# An antibody Fv against a YlbF family regulator

The target is a YlbF family regulator from Bacillota, possibly just one domain of the protein. Its site is a helical surface that mixes charged, polar and hydrophobic side chains. All structures and outcomes here are computed, so any change in binding is a prediction and not a measurement.

Target: MNAYDKGTELARALKESDEFKALGKARRELDTDAGARDMVKDFLRKQMEMQIEVMSGKADVKAKQDSLQKLGELLSLNARARDYISAYFRFQQVMQDIYKMIGDAVGEGMDPFAEK

Starting Fv: VH: DVQLQESGPSLVKPSQTLSLTCSVTGDSVALDFWSWIRKFPGNRLEYMGYVFFRGGAVYNPSLKSRISITRDTSKNQYYLDLNSVTTEDTATYYCANVPGEYWGQGTLVTVSA VL: DIVLTQSPATLSVTPGNSVSLSCRASQSVRNDLHWYQQKSHESPRLLIKAASERLSGIPSRFSGSGSGTDFTLSINSVETEDFGMYFCQQYNQVPLTFGGGTKLEIK

Predicted complex (target, then binder):
């Protein structure tokens, strides 16, 4: 049993998943609409900027709420942007679940302070 | 399978706040767009608004001053609050995902003195 | 707001015959249009998304066509279970709006 062989099988399973297929379809629709693609880029950038502000402790409640309102306004303008964002986060959840499974399986060995 | 279920009062007095809960099983409220839609007597449907990840919401402008859609991801529920109701708010209220692949059964809310 | 006008308001049909239901948008919604069926005492049921994409489990006698402002739901060989209300709904822009519905009833 080789970890790299299993990694290849996992990658294939991910590419065949319903979540990845939905993301691919939504991406192809997004690529037909430059305005929608720009909205998605702006949405993801704003979300990342807000997350960094929260993690650094600089965000306040009003700034967070204003950012969410602006994200909602961007999403109101284009169905293709909304569809892509939904598929994107659903697939990201699959990836996060897999990362958690791997981390749980090997986390004890990677922690020199863990007890057996 | 994804299932949605509305709950809340069936009778509300004018000027009060209508508060409804949608309970979701089989999917995460955190991961999708979740909407409230109502059907008036006479079969007219109105899209009230939706809430999305991180708790942002988009509202029908006709309701913007009176409506709030919120969520609680730990309970896997989302909520409708409609302030200052009148008899014109009498309708069957549905929760549904966007684009409407899954719907609750609907709950009739009557606004009456 | 984008207004969706459905016609006819009521359509009487003998089972076995075919029908077409119209939905016209006040401005282009591209292909961002859904069709729903709502039978008596039931919740709406999504039939067709994105103008023409039939959902899994929906009988092949249902089909959708059109783009821009002019959309059609076709039902070939209507069955008794098909009677009820049909709504179109645009999702091109907020507010998302529904048509007024077409009632399909037995002749």

Numbering runs sequentially along each chain. Binder residues are marked VH or VL, and unmarked residues belong to the target. The site includes arginines R80, R82 and R90 and hydrophobic L77, I85 and F89. Each step makes several replacements in the template, the best design so far, and is compared with it.

## The aromatic contacts and their surroundings

The first step combines VH F33G, VH G56R and VL Y91N. VH F33 grazes R82 and S86, VH G56 has no steady contact, and VL Y91 packs against A79 and makes a backbone hydrogen bond with R82. The predicted effect is strongly negative. The variant cannot be placed reliably on the target, perhaps because two rings near R82 disappear together.

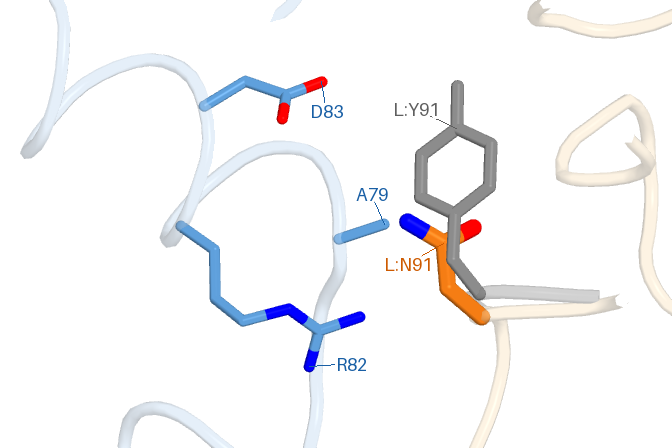
VL Y91N overlaid on the template's pose near A79, R82 and D83, with the old side chain gray, the new one orange and the target's residues blue. Only one of the repeated predictions is pictured each time, with dashes for its possible hydrogen bonds; the text counts only contacts that most of the models share.

Next come VH F52L, in a CDR-H2 residue that lies against G72, and VL K49Q, in a framework residue with no regular partner. The pair is predicted to impair binding, and its pose is uncertain. Leucine may cover the helix at a glycine less well than a flat ring does.

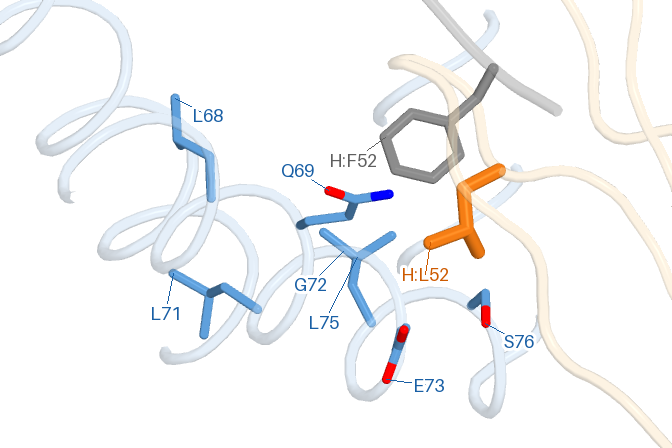
VH F52L beside L71, G72 and L75.

VH L31D, VH Y50F and VL R30Y change residues that rest on Q93, R82 and R80, respectively. The modelled interface deteriorates sharply, with no dependable pose. Relieving the like-charge pairing of VL R30 with R80 evidently cannot rescue the set. Lost leucine packing or the missing tyrosine hydroxyl could be responsible.

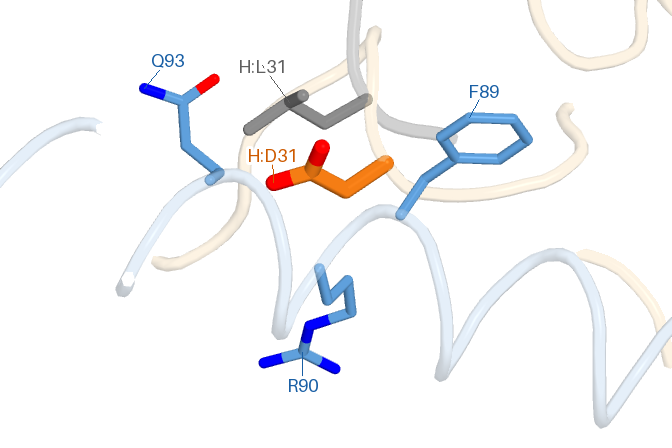
VH L31D near F89, R90 and Q93.

VH F52S shrinks the side chain over G72, while VL Q93L and VL V94N alter CDR-L3 residues that make no lasting contact. This variant is far inferior by the score, and its placement is unresolved. The ring is the only established contact removed, which makes it the natural suspect.

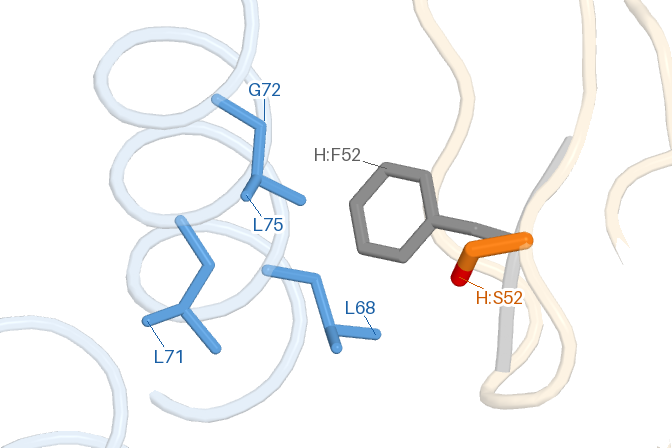
VH F52S overlaid on the template's pose near L71, G72 and L75.

The following step joins VH F33L, VH F53G and VH G56R. VH F53 packs against F43, I85 and F89, whereas the other two contribute little or no contact. The combination is computed to be highly unfavorable and finds no clear pose. Glycine probably leaves that hydrophobic patch uncovered.

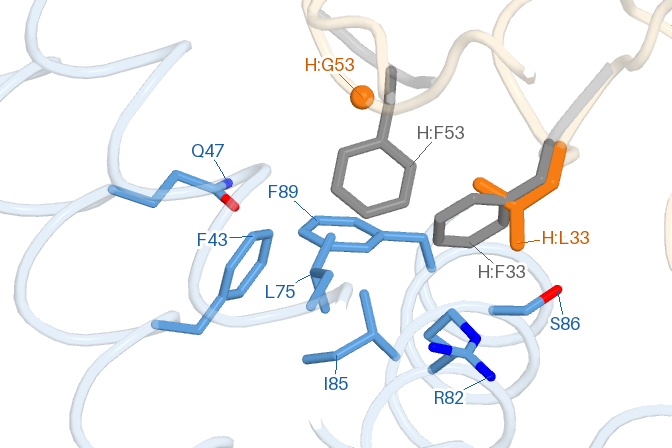
VH F33L and VH F53G overlaid on the template's pose near F43, R82, I85 and F89.

VH F33V trims the ring that brushes R82 and S86, VH G55L enlarges a non-contacting glycine, and VL R30D reverses the charge beside R80. Together they are predicted to impair binding severely. Aspartate ought to suit an arginine, but no trustworthy pose shows them meeting. Leucine might crowd the interface or strain CDR-H2.

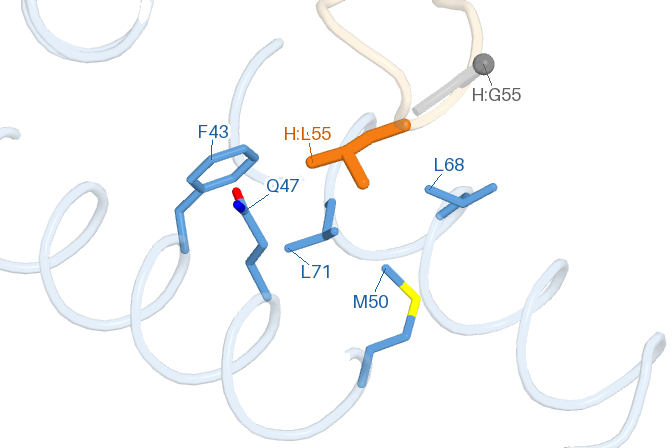
VH G55L near F43, Q47, M50 and L68.

## The CDR-H1 and CDR-H2 contacts

VH L31Y puts a ring where leucine touches Q93, and VL Y91N removes the one on A79. The predicted effect is negative, and the binder's position is left in doubt. VL Y91N also appears in the first step, suggesting that the tyrosine matters, though neither step isolates it.

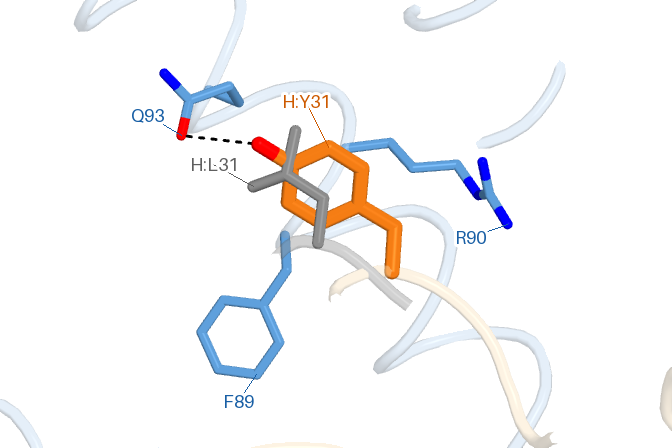
VH L31Y beside F89, R90 and Q93.

VH D32Q neutralizes an aspartate that hydrogen-bonds to S86 and forms a salt bridge with R90. With it comes VH F52P, at the G72 contact. Predicted binding falls steeply, and no convincing pose emerges. Glutamine cannot supply the salt bridge, and proline may distort the loop.

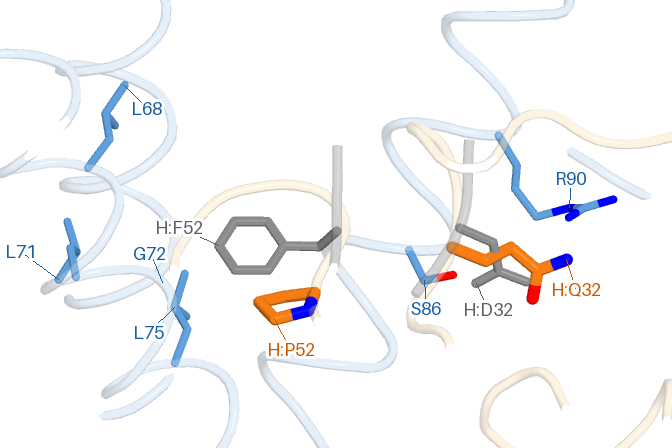
VH F52P and VH D32Q with G72, L75, S86 and R90.

VH F52Y, VH F53E and VL Y91T alter the rings on G72, the F43–I85–F89 patch and A79, respectively. The result is computed to be very unfavorable, without a settled pose. A glutamate against hydrophobic side chains is a plausible cause, so this says little about tyrosine at VH 52.

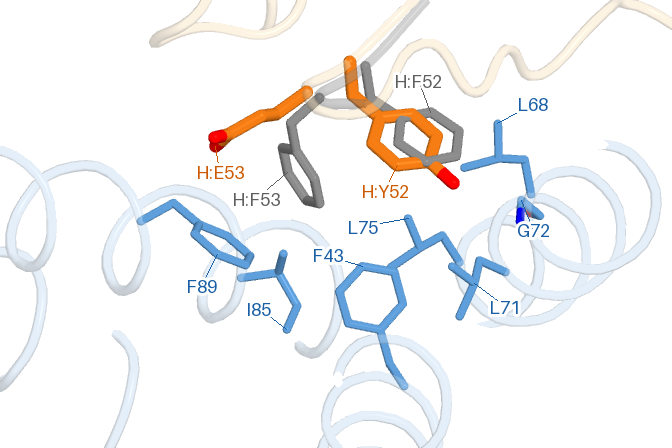
VH F53E and VH F52Y overlaid on the template's pose near F43, G72, I85 and F89.

## The CDR3 loops and the arginines

VH V98N in CDR-H3, VL V29I in CDR-L1 and VL V94P in CDR-L3 replace valines that have no steady hold on the target. The modelled interface improves greatly, and all three pass into the template.

VL P94 now packs against L77, VH N98 just reaches R82, and VL I29 remains without a partner. Elsewhere, VH L31 gains packing on R90, and VH F52 takes over I85 from VH F53. Proline may stiffen its loop while offering L77 a nonpolar surface, but the credit cannot be divided among the replacements.

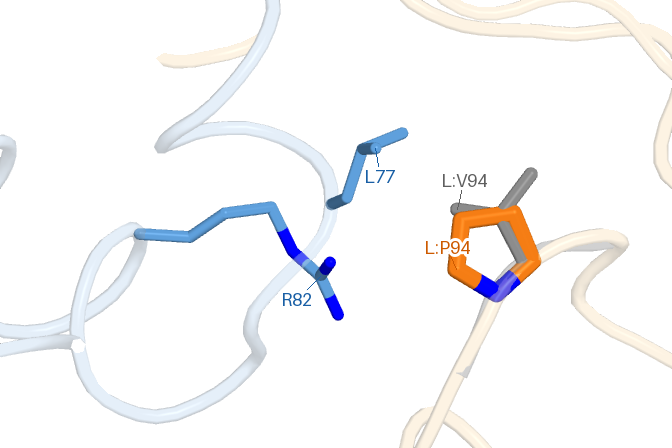
VL V94P beside L77 and R82, with the earlier binder overlaid on the variant's pose.

On this template, VH F52L changes the ring now on I85, and VH G56N changes a glycine lightly touching E73. The predicted effect is heavily negative, with no reliable pose. VH F52L again belongs to an unfavorable pair, consistent with a need for the ring, although the glycine may matter too.

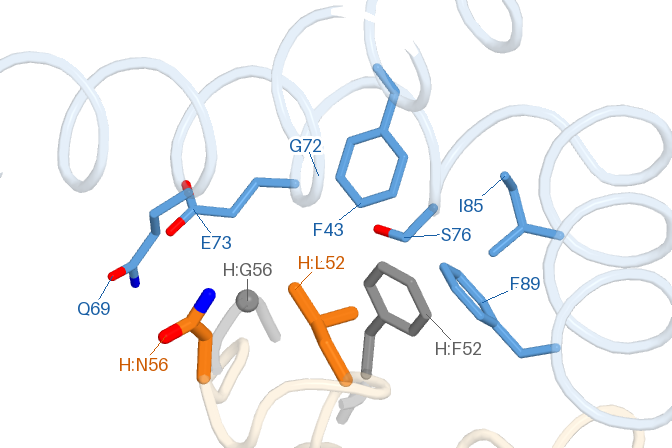
VH F52L and VH G56N among G72, E73, I85 and F89.

VH D32E lengthens the acid that holds S86 and R90. VL D32Q neutralizes one that forms a salt bridge with R80, and VL P94L replaces the proline on L77. The variant is predicted to bind much more weakly, and its pose is indeterminate. Keeping a charge may not suffice when its reach changes, though either VL replacement could also explain the loss.

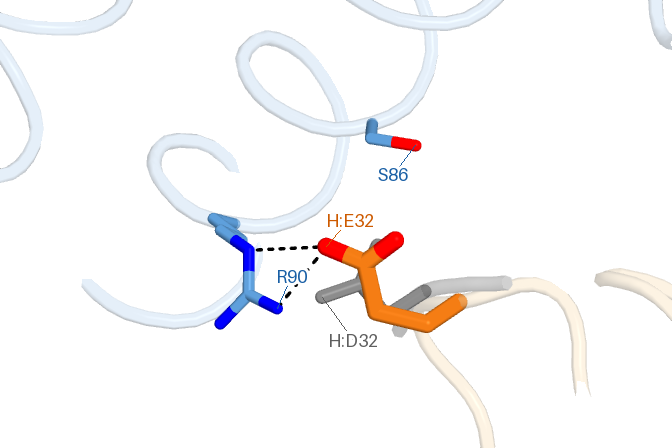
VH D32E beside S86 and R90.

VH P99R changes a CDR-H3 residue with no consistent contact. VL R30K changes an arginine that hydrogen-bonds to T32 and packs against the like-charged R80. The pair is predicted to improve binding and becomes part of the template.

The new side chains' contacts do not explain this: VH R99 sits near R90 and VL K30 near R80, both positive against positive. However, VH N98 gains a hydrogen bond to R82, and VH L31 a backbone hydrogen bond to S86. Removing the proline may let CDR-H3 settle more comfortably.

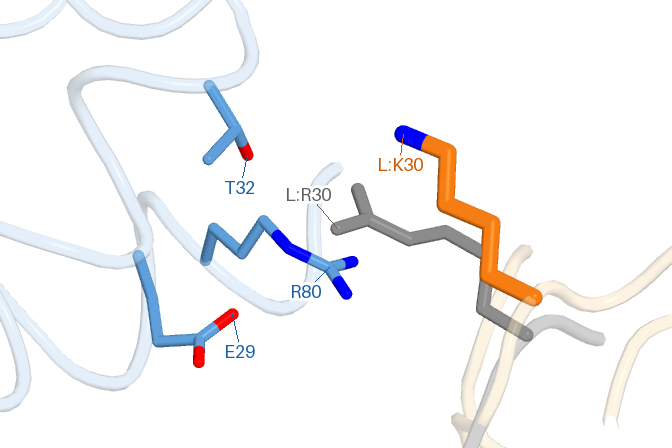
VL R30K near E29, T32 and R80.

## The polar contacts around R82

VH D27G removes an acid paired with R90, and VL N31R replaces a hydrogen-bond partner of R80. VH Y50D changes a tyrosine that packs on R82 and hydrogen-bonds to both R82 and the S76 backbone. The modelled interface deteriorates markedly.

VH G27 and VH D50 hold no steady contacts, and VL R31 brings positive charge close to R80. VH F52 slips from I85 and F89 to G72, VH F53 picks up F43, and VH L31 loses its bond to S86. Aspartate is probably too short to do the tyrosine's work.

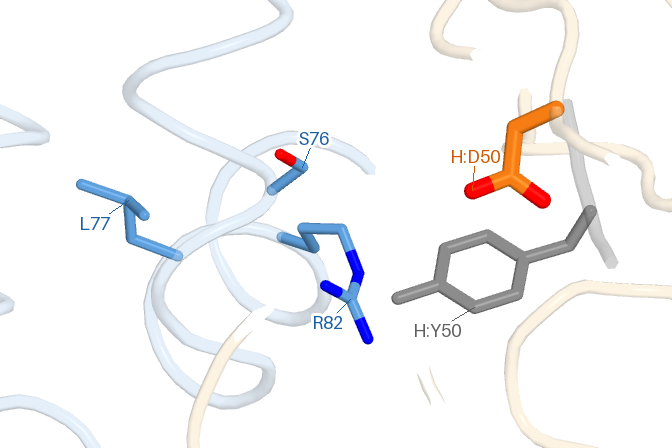
VH Y50D near S76, L77 and R82.

VH Y50Q changes the same tyrosine, alongside VH V58Q, where valine rests on L77. The pair is computed to be strongly unfavorable.

VH Q50 keeps the bond to the S76 backbone but loses R82, while VH Q58 still touches L77. VH F52 again leaves I85 and F89, this time for G72, E73 and S76. Since variants carrying phenylalanine, aspartate and glutamine at VH 50 all fare badly, ring and hydroxyl may both be needed, though none is tested alone.

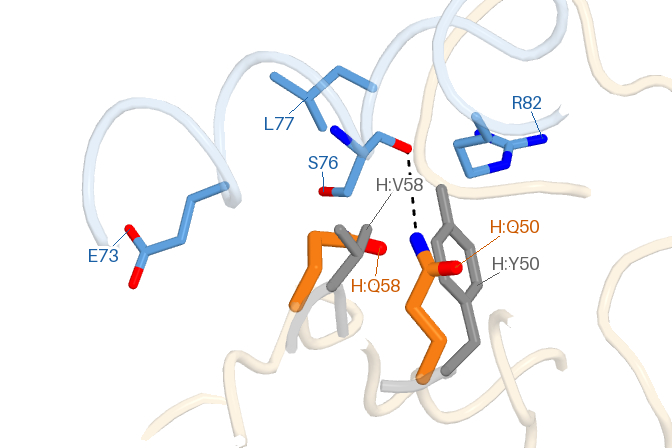
VH Y50Q and VH V58Q with E73, S76, L77 and R82.

## What the target wants

The best design carries VH V98N, VH P99R, VL V29I, VL R30K and VL V94P. It has a confidently modelled interface and is predicted to bind far better than the start.

Final Fv: VH: DVQLQESGPSLVKPSQTLSLTCSVTGDSVALDFWSWIRKFPGNRLEYMGYVFFRGGAVYNPSLKSRISITRDTSKNQYYLDLNSVTTEDTATYYCANNRGEYWGQGTLVTVSA VL: DIVLTQSPATLSVTPGNSVSLSCRASQSIKNDLHWYQQKSHESPRLLIKAASERLSGIPSRFSGSGSGTDFTLSINSVETEDFGMYFCQQYNQPPLTFGGGTKLEIK

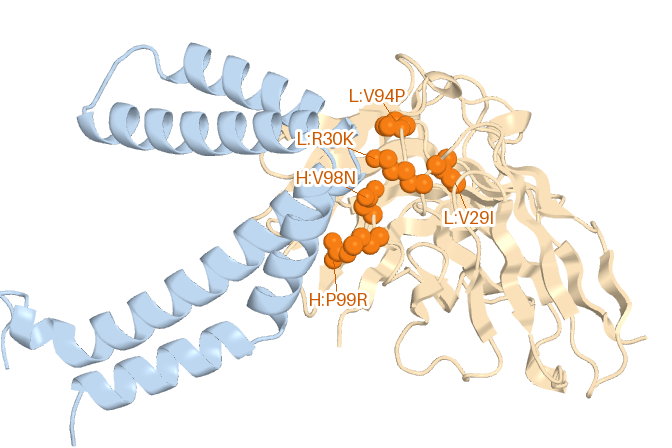
The final complex, with the target pale blue, the binder pale orange and side chains that differ from the start as orange spheres.

The predictions favor acidic and polar partners for the target's basic residues. VH D27 and VH D32 pair with R90, VL D32 and VL N31 with R80, and VL E53 with K25. R82 takes hydrogen bonds from VH Y50 and VH N98.

They also favor nonpolar cover: VH F52 on I85 and F89, VH L31 on F89 and Q93, VL Y91 on A79, and VH V58 and VL P94 on L77.

Although no replacement is tested singly, the predictions argue against shrinking the aromatics at VH 33, 50, 52 and 53 or VL 91, altering the contacting aspartates, or enlarging the CDR-H2 glycines. Like charges near R80 and R90 are tolerated in the model at VL 30 and VH 99, but nothing shows that they help.